Nanobody recognition of a Pseudomonadota hemerythrin

Target, hemerythrin from Pseudomonadota: MTEQVSADERVIDVRQIDPRQRHIVILQLFEHLPASGALQLIADHDPKPLRFQIESKYGGNCLWAYLEEGPDVWRVRLRNVPTREKSNG

Starting nanobody, numbered sequentially along the chain: QVQLVETGGGLVQAGGSLRLSCAASGRPLSDYNVAWFRQAPGTEREFVALITTDGRTEYADSVKGRFVISRDNDKNMAYLQMNSLKSEDTAIYYCGAVPPYLVFPLTKPEGYDYWGQGTQVTVSS

The predicted pose of the binder on its target:
Amino acid sequence: MTEQVSADERVIDVRQIDPRQRHIVILQLFEHLPASGALQLIADHDPKPLRFQIESKYGGNCLWAYLEEGPDVWRVRLRNVPTREKSNG
Amino acid sequence: QVQLVETGGGLVQAGGSLRLSCAASGRPLSDYNVAWFRQAPGTEREFVALITTDGRTEYADSVKGRFVISRDNDKNMAYLQMNSLKSEDTAIYYCGAVPPYLVFPLTKPEGYDYWGQGTQVTVSS
């Protein structure tokens, strides 16, 4: 059983996005997150190609966490992690 | 981003009818789930009716059978036909819109990203 308690995170049903636009929409939503903000994705498969694209573009500035791992429903949290999160600032 | 403007409010006798309109600009309204909410003084916004991008409708129990939501995508409009009006229907009515891929309870105002300014409906006894 996956427990999810985040009330303020937007949840995106990837299945409702035109396949040709999915990565574009998701990346745009991620880029508009505030520092330490997060969003969740719901998909019908493990979104590995999206993960590779995000890790290539953002590296450690995006924390990818599986919240549900199939077989029929996959849920992933993407968190915007600023580069200087431990800075005395 | 879509802009919404409600019209059609006014003063009406109990038992009467009004049709509210929600005009959209900037984006096609067909890209959005659309809902009507209402707010009486001293209360929170209350769900009235919704219509999804694929045409599914839902209604609050208090208006079911009396109100009908619809849309005309060619005119970029949504409508709320209100029949058999009661004094308890007096409120400011708002239309709201949200892309269908955003997962929210659609009967809660937090589920909607775009709002009009509202239109006053007053039902006199």

All structures and binding effects described here are computed predictions, not measurements.

1. Y101T+F104Y likely disfavors complex formation strongly. In the starting binder, Y101 of the CDR3 loop lies against target Q16, I17 and V25 and forms a backbone-to-backbone hydrogen bond with target D13, while F104 has no steady contact. The mutant has no reliable pose. Threonine may be too short to cover the tyrosine's patch, although the two substitutions cannot be separated.

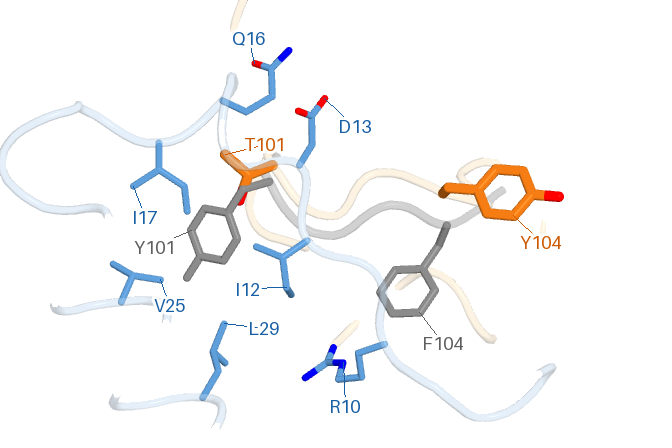
Y101T+F104Y overlaid on the parent pose near target R10, D13, Q16, I17 and V25, with old side chains gray, new ones orange and target residues blue. Dashes in these pictures mark polar contacts in a single prediction; the text follows the consensus of the predictions, so the two can differ.

2. With F104K+D113L, the binder is predicted to hold the target more loosely. Binder D113, also in CDR3, forms a salt bridge with target R10, which leucine cannot do. Lysine meanwhile puts a charge in place of a hydrophobic ring. Either change could explain why the mutant finds no dependable placement.

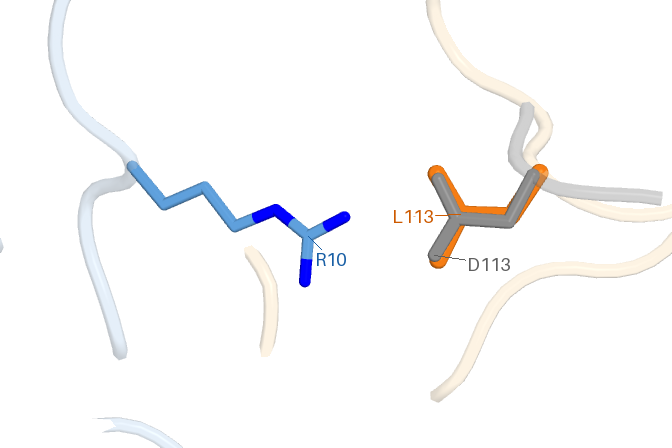
D113L beside target R10.

3. Introducing Y101F brings a large decline in predicted binding. Phenylalanine keeps the ring that meets target Q16, I17 and V25 and lacks only the hydroxyl, yet the complex becomes uncertain. The parent's contacts do not explain this, since its hydrogen bond to D13 uses the backbone.

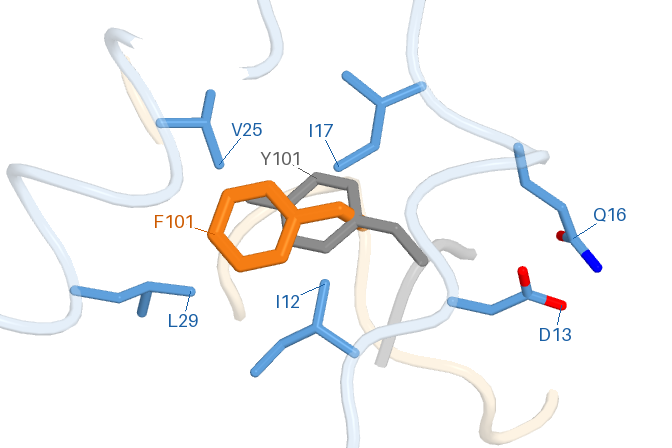
Y101F among target I12, D13, Q16, I17, V25 and L29.

4. Y101F+V103Y likely works heavily against the complex. Binder V103 hydrogen-bonds to the backbone of target V11 and rests against V11 and D13, a close approach that tyrosine might crowd. No pose is well defined, but Y101F does as much alone, so the cost of V103Y is unknown.

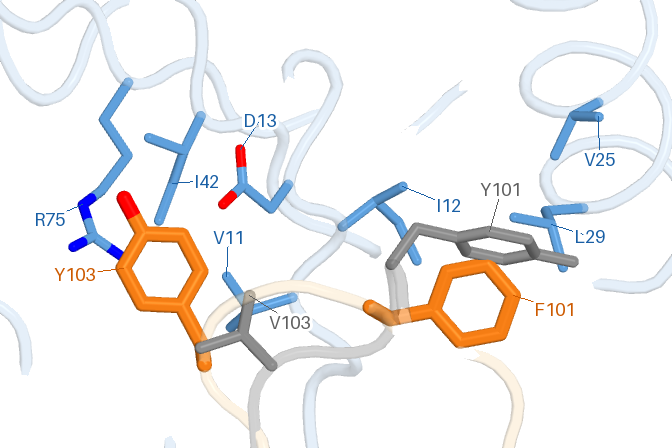
Y101F+V103Y overlaid on the parent pose near target V11, I12, D13 and V25.

5. The D113E mutant is expected to bind much more loosely. Glutamate keeps the charge needed to pair with target R10 but carries it one methylene farther out, and no reliable pose results. In this parent sequence, the salt bridge seems to depend on reach as well as charge.

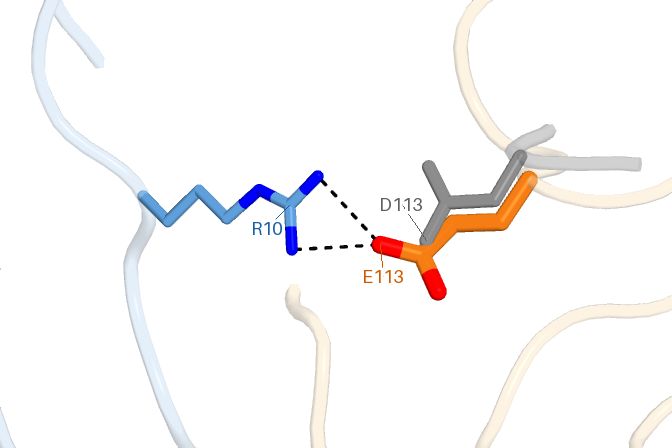
D113E beside target R10.

6. Y101R+D113P produces a steep fall in predicted binding. Arginine brings a flexible, charged chain to the largely nonpolar surface of target I17 and V25, while proline removes the acid that pairs with R10 and constrains the backbone. The mutant cannot be placed with confidence, and either substitution may be responsible.

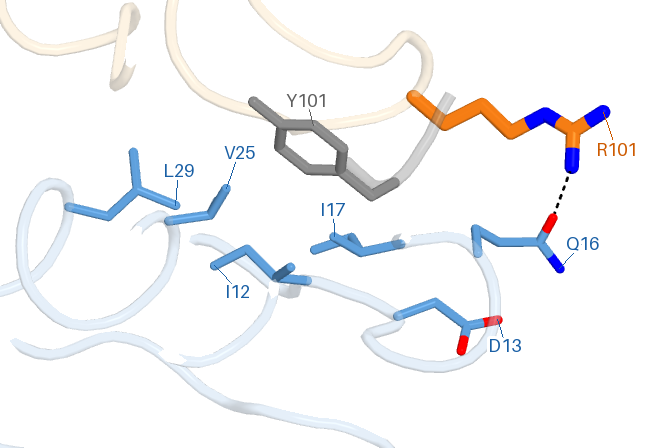
Y101R near target D13, Q16, I17 and V25.

7. Y101Q likely makes complex formation far less favorable. Glutamine can still offer a backbone hydrogen bond to target D13, but it has no broad ring face to lay against I17 and V25. The lack of a settled pose suggests that a polar amide is a poor substitute here.

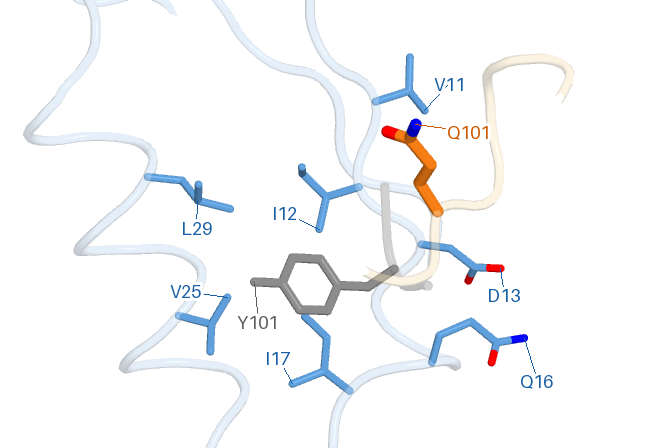
Y101Q overlaid on the parent pose near target D13, Q16, I17 and V25.

8. With Y101F+E110S, the binder is predicted to hold the target much more tightly. F101 keeps the tyrosine's contacts and adds target I12. Whereas binder E110 has no steady partner, S110 touches target D8 and makes a backbone hydrogen bond to R10. Binder F104 also joins in, packing against target V11 and bonding to it backbone to backbone. Because Y101F alone is unfavorable, E110S makes the difference on this background, perhaps by removing a negative charge near acidic D8 and E9. This mutant becomes the parent sequence.

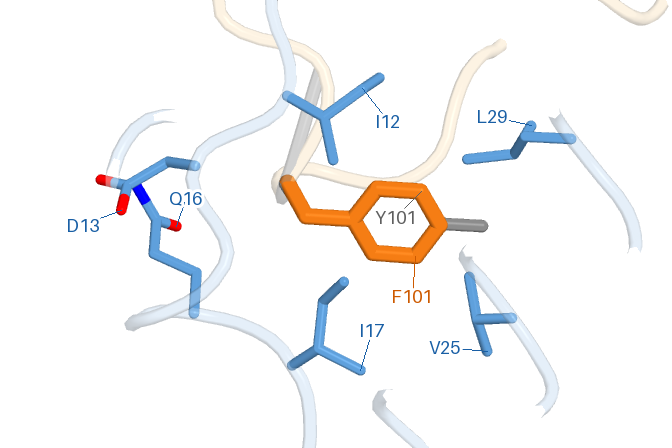
Y101F with target I12, D13, Q16, I17, V25 and L29.

9. Introducing S110Y+Y112F improves predicted binding. Y110 lies against both target D8 and R10, and binder G111 now supplies the backbone hydrogen bond to R10. Position 112 only grazes R10 with either ring, and binder F101 and L102 lose touch with target I12. The broader surface at 110 plausibly outweighs that loss, though neither substitution is tested alone. Both pass into the parent sequence.

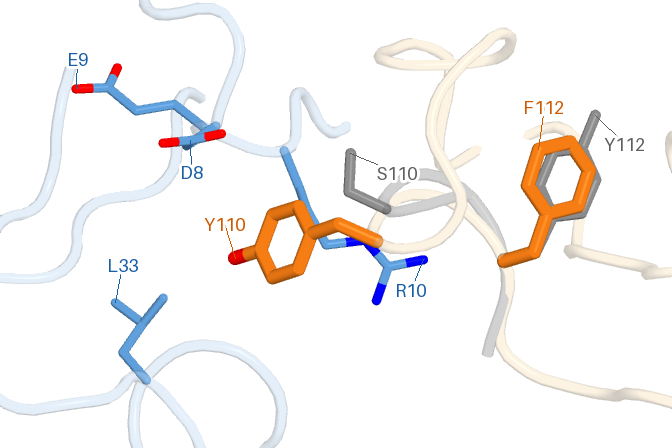
S110Y+Y112F near target D8, E9, R10 and L33.

10. F104L+G111E likely disfavors the complex severely, and the mutant has no trustworthy pose. Leucine reduces the surface that binder F104 offers to target V11. Glutamate adds bulk and charge where the backbone of binder G111 approaches R10. A nearby arginine therefore does not guarantee that an added acid will rescue a design.

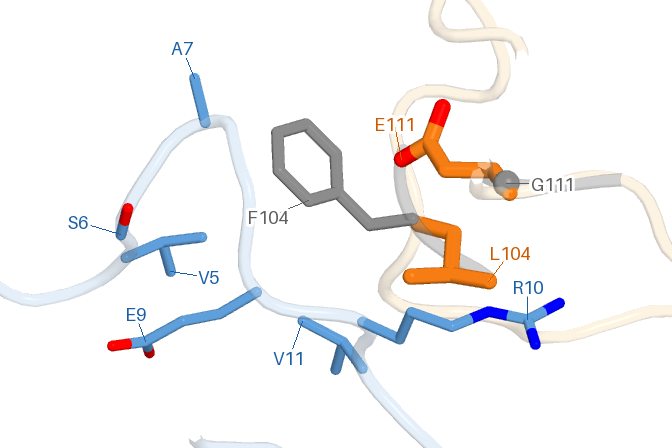
F104L+G111E overlaid on the parent pose near target E9, R10 and V11.

11. The F101Y+Y110E mutant, which restores two starting residues, is expected to bind far more loosely. Y101 keeps the phenylalanine's contacts and adds target I12, but E110 holds neither D8 nor R10. The pose shifts, binder F104 lets go of target V11, and binder P105 leaves R10. This mirrors mutant 8 and is consistent with repulsion between E110 and the target's acidic loop, although the hydroxyl at 101 may contribute.

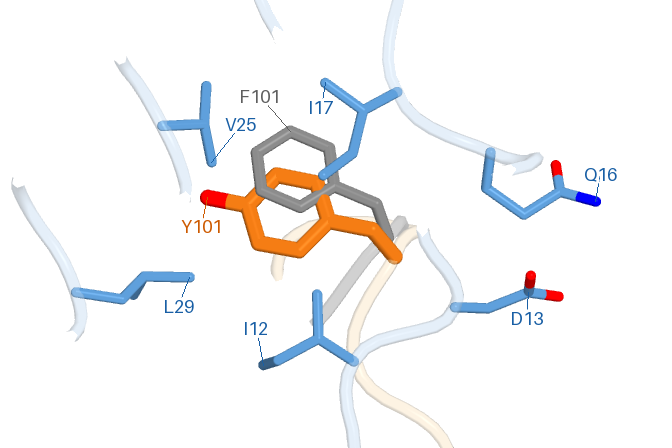
F101Y among target I12, D13, Q16, I17, V25 and L29.

12. K108D+Y110N leads to a large drop in predicted binding, with no clear pose. Asparagine offers less surface than binder Y110 does to target D8 and R10. Binder K108 has no steady contact, but reversing its charge could be unfavorable near D8 and E9.

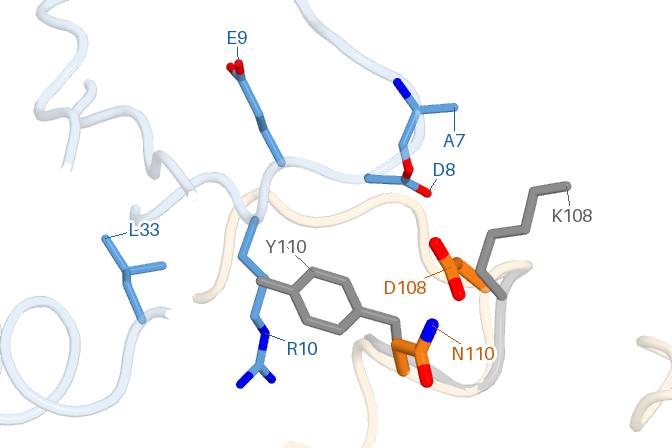
K108D+Y110N overlaid on the parent pose near target D8, E9 and R10.

13. V103T+D113Q likely hinders complex formation greatly. Threonine replaces a valine methyl with a hydroxyl where the binder rests on target V11 and D13, and neutral glutamine cannot form the salt bridge to R10. The mutant lacks a reliable pose, so the two effects cannot be apportioned.

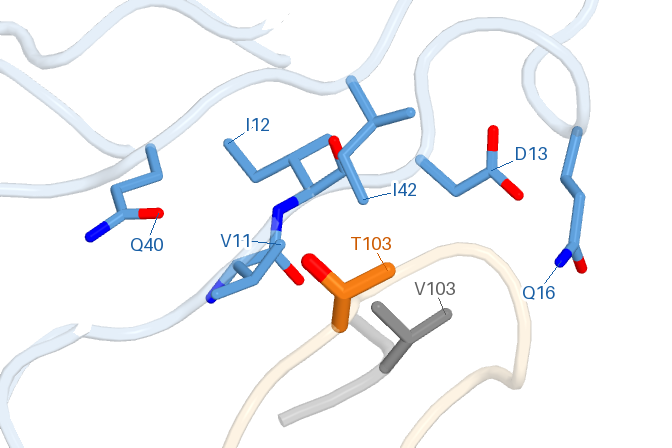
V103T overlaid on the parent pose near target V11, I12 and D13.

14. With F101L+Y110K, the binder is predicted to hold the target far more loosely. Both rings are lost, one from target Q16, I17 and V25 and the other from D8 and R10. Lysine might attract D8 but could also repel R10, and leucine may cover too little of its patch. The resulting placement is uncertain.

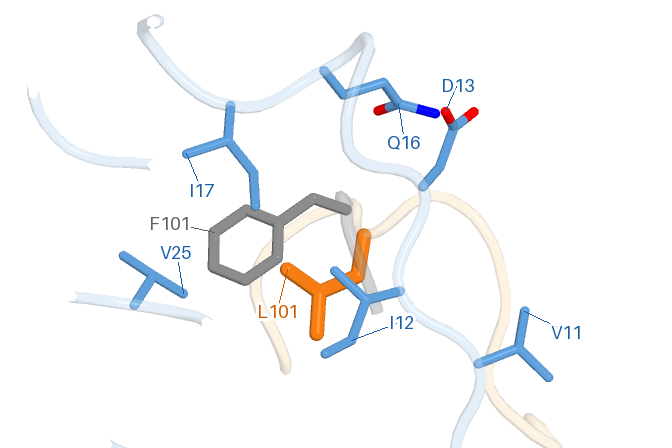
F101L overlaid on the parent pose near target D13, Q16, I17 and V25.

15. Introducing K108A+G111S sharply lowers predicted binding and leaves the pose unresolved. Even serine may restrict the backbone shape that lets binder G111 hydrogen-bond to target R10. However, both mutants that replace K108 also fare badly, so an indirect role for its charge remains possible.

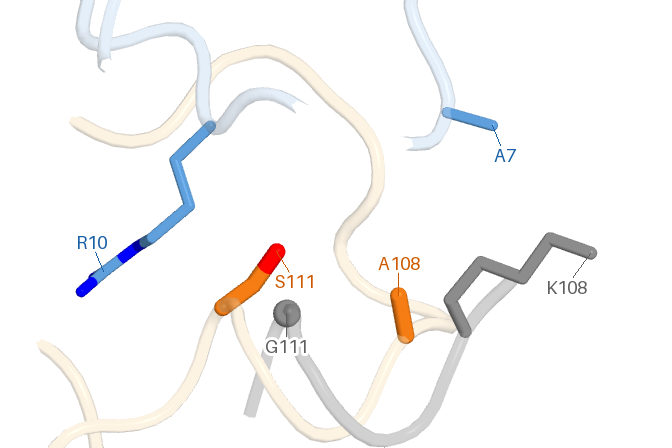
K108A+G111S near target A7 and R10.

16. F104L+F112T is likely very unfavorable to the complex, which again has no dependable pose. As in mutant 10, the binder loses the ring that meets target V11. Binder F112 only brushes target R10, so any cost of threonine there may come from poorer support of CDR3 itself.

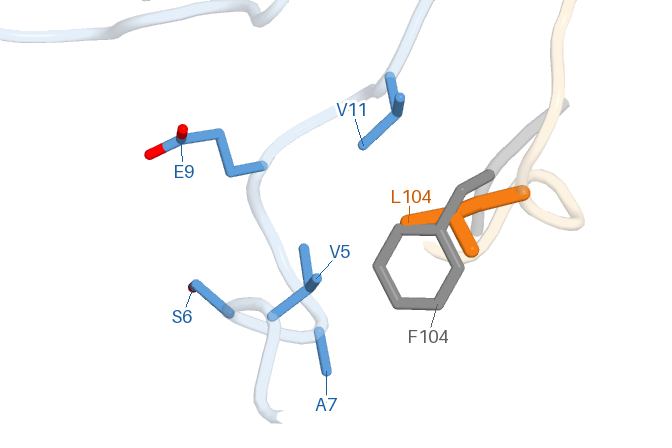
F104L near target V5, S6, A7, E9 and V11.

17. The F101W mutant is expected to bind much more loosely. Tryptophan retains the D13 hydrogen bond and the packing on target Q16, I17 and V25, and it extends to I12 and L29. Binder L102 also regains I12. These contacts do not account for the decline; the larger ring may fit with strain, and a wider footprint need not be a better one.

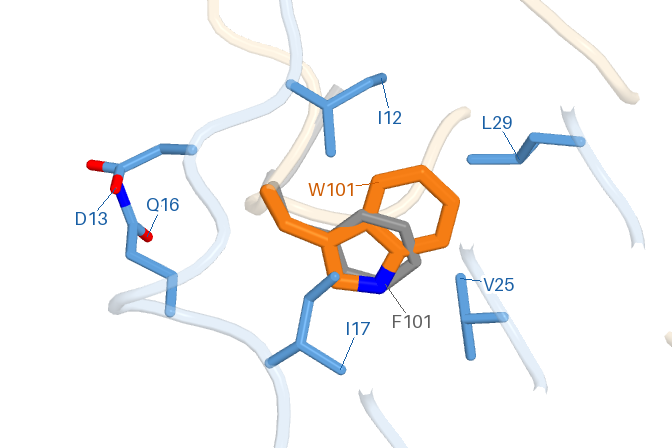
F101W among target I12, D13, Q16, I17, V25 and L29.

18. L102I yields a gain in predicted binding. Binder L102 packs against target R10, whereas I102 meets both R10 and I12. Isoleucine branches closer to the backbone, which may suit the extended conformation beside the target strand while bringing nonpolar surface to I12. The substitution joins the parent sequence.

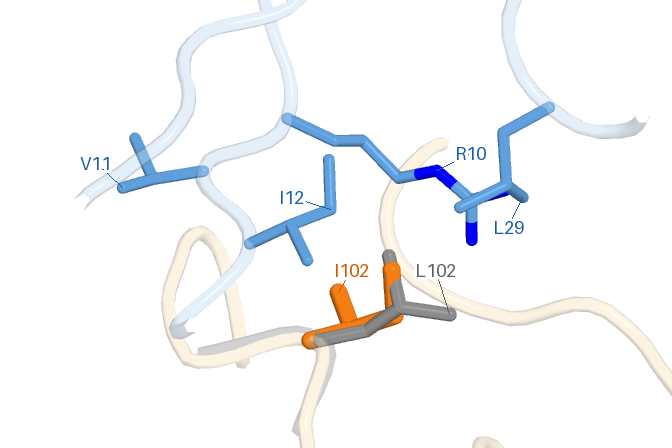
L102I with target R10, V11, I12 and L29.

19. V103T+Y110S likely disfavors complex formation. T103 keeps the backbone pairing with target V11 and adds a hydrogen bond to that backbone, but gives up valine's packing on V11 and D13. S110 still touches target D8 and now hydrogen-bonds to it, while binder G111 loses its bond to R10. The new polar contacts apparently do not repay these losses, and the parent sequence is retained.

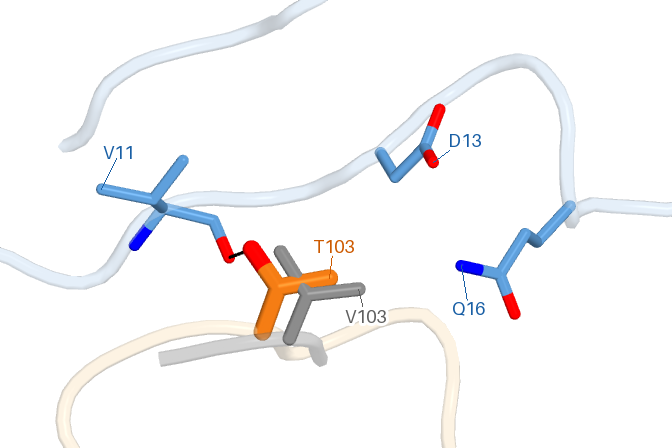
V103T beside target V11, D13 and Q16.

The best design is mutant 18, which carries Y101F+L102I+E110Y+Y112F. It has a confidently modelled interface and is predicted to bind far better than the starting nanobody.

Final sequence: QVQLVETGGGLVQAGGSLRLSCAASGRPLSDYNVAWFRQAPGTEREFVALITTDGRTEYADSVKGRFVISRDNDKNMAYLQMNSLKSEDTAIYYCGAVPPFIVFPLTKPYGFDYWGQGTQVTVSS

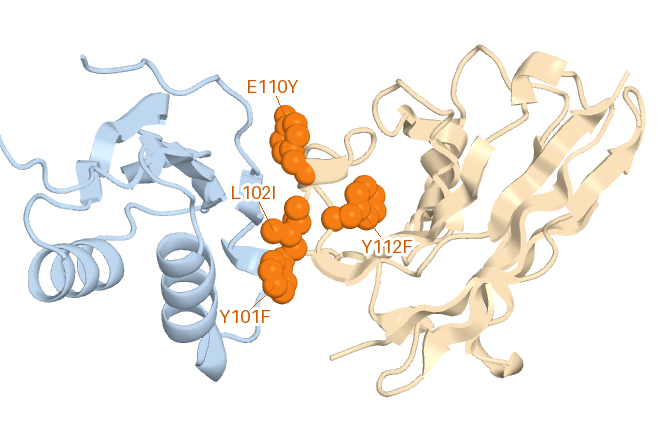
The final complex, with the target pale blue, the binder pale orange and side chains that differ from the start as orange spheres.

The predictions favor a CDR3 that runs along the target's V11–D13 strand, held by backbone hydrogen bonds from binder positions 101, 103 and 104. Position 101 wants a six-membered aromatic ring against target Q16, I17 and V25, with phenylalanine favored only once E110 is replaced. Isoleucine at 102 reaches target R10 and I12, while valine at 103 and phenylalanine at 104 supply nonpolar packing on V11.

Target R10 is the other focus, met by binder P105, the backbone of G111 and the short acidic side chain of D113. Beside it, target D8 is best served by an uncharged residue at 110, with tyrosine favored in the combinations tried.

The predictions argue against glutamine or tryptophan at 101, glutamate at 110 and a longer acid at 113. Paired substitutions give less certain warnings against a polar or bulky residue at 103, loss of the ring at 104 or 112, removal of K108 and any side chain at 111.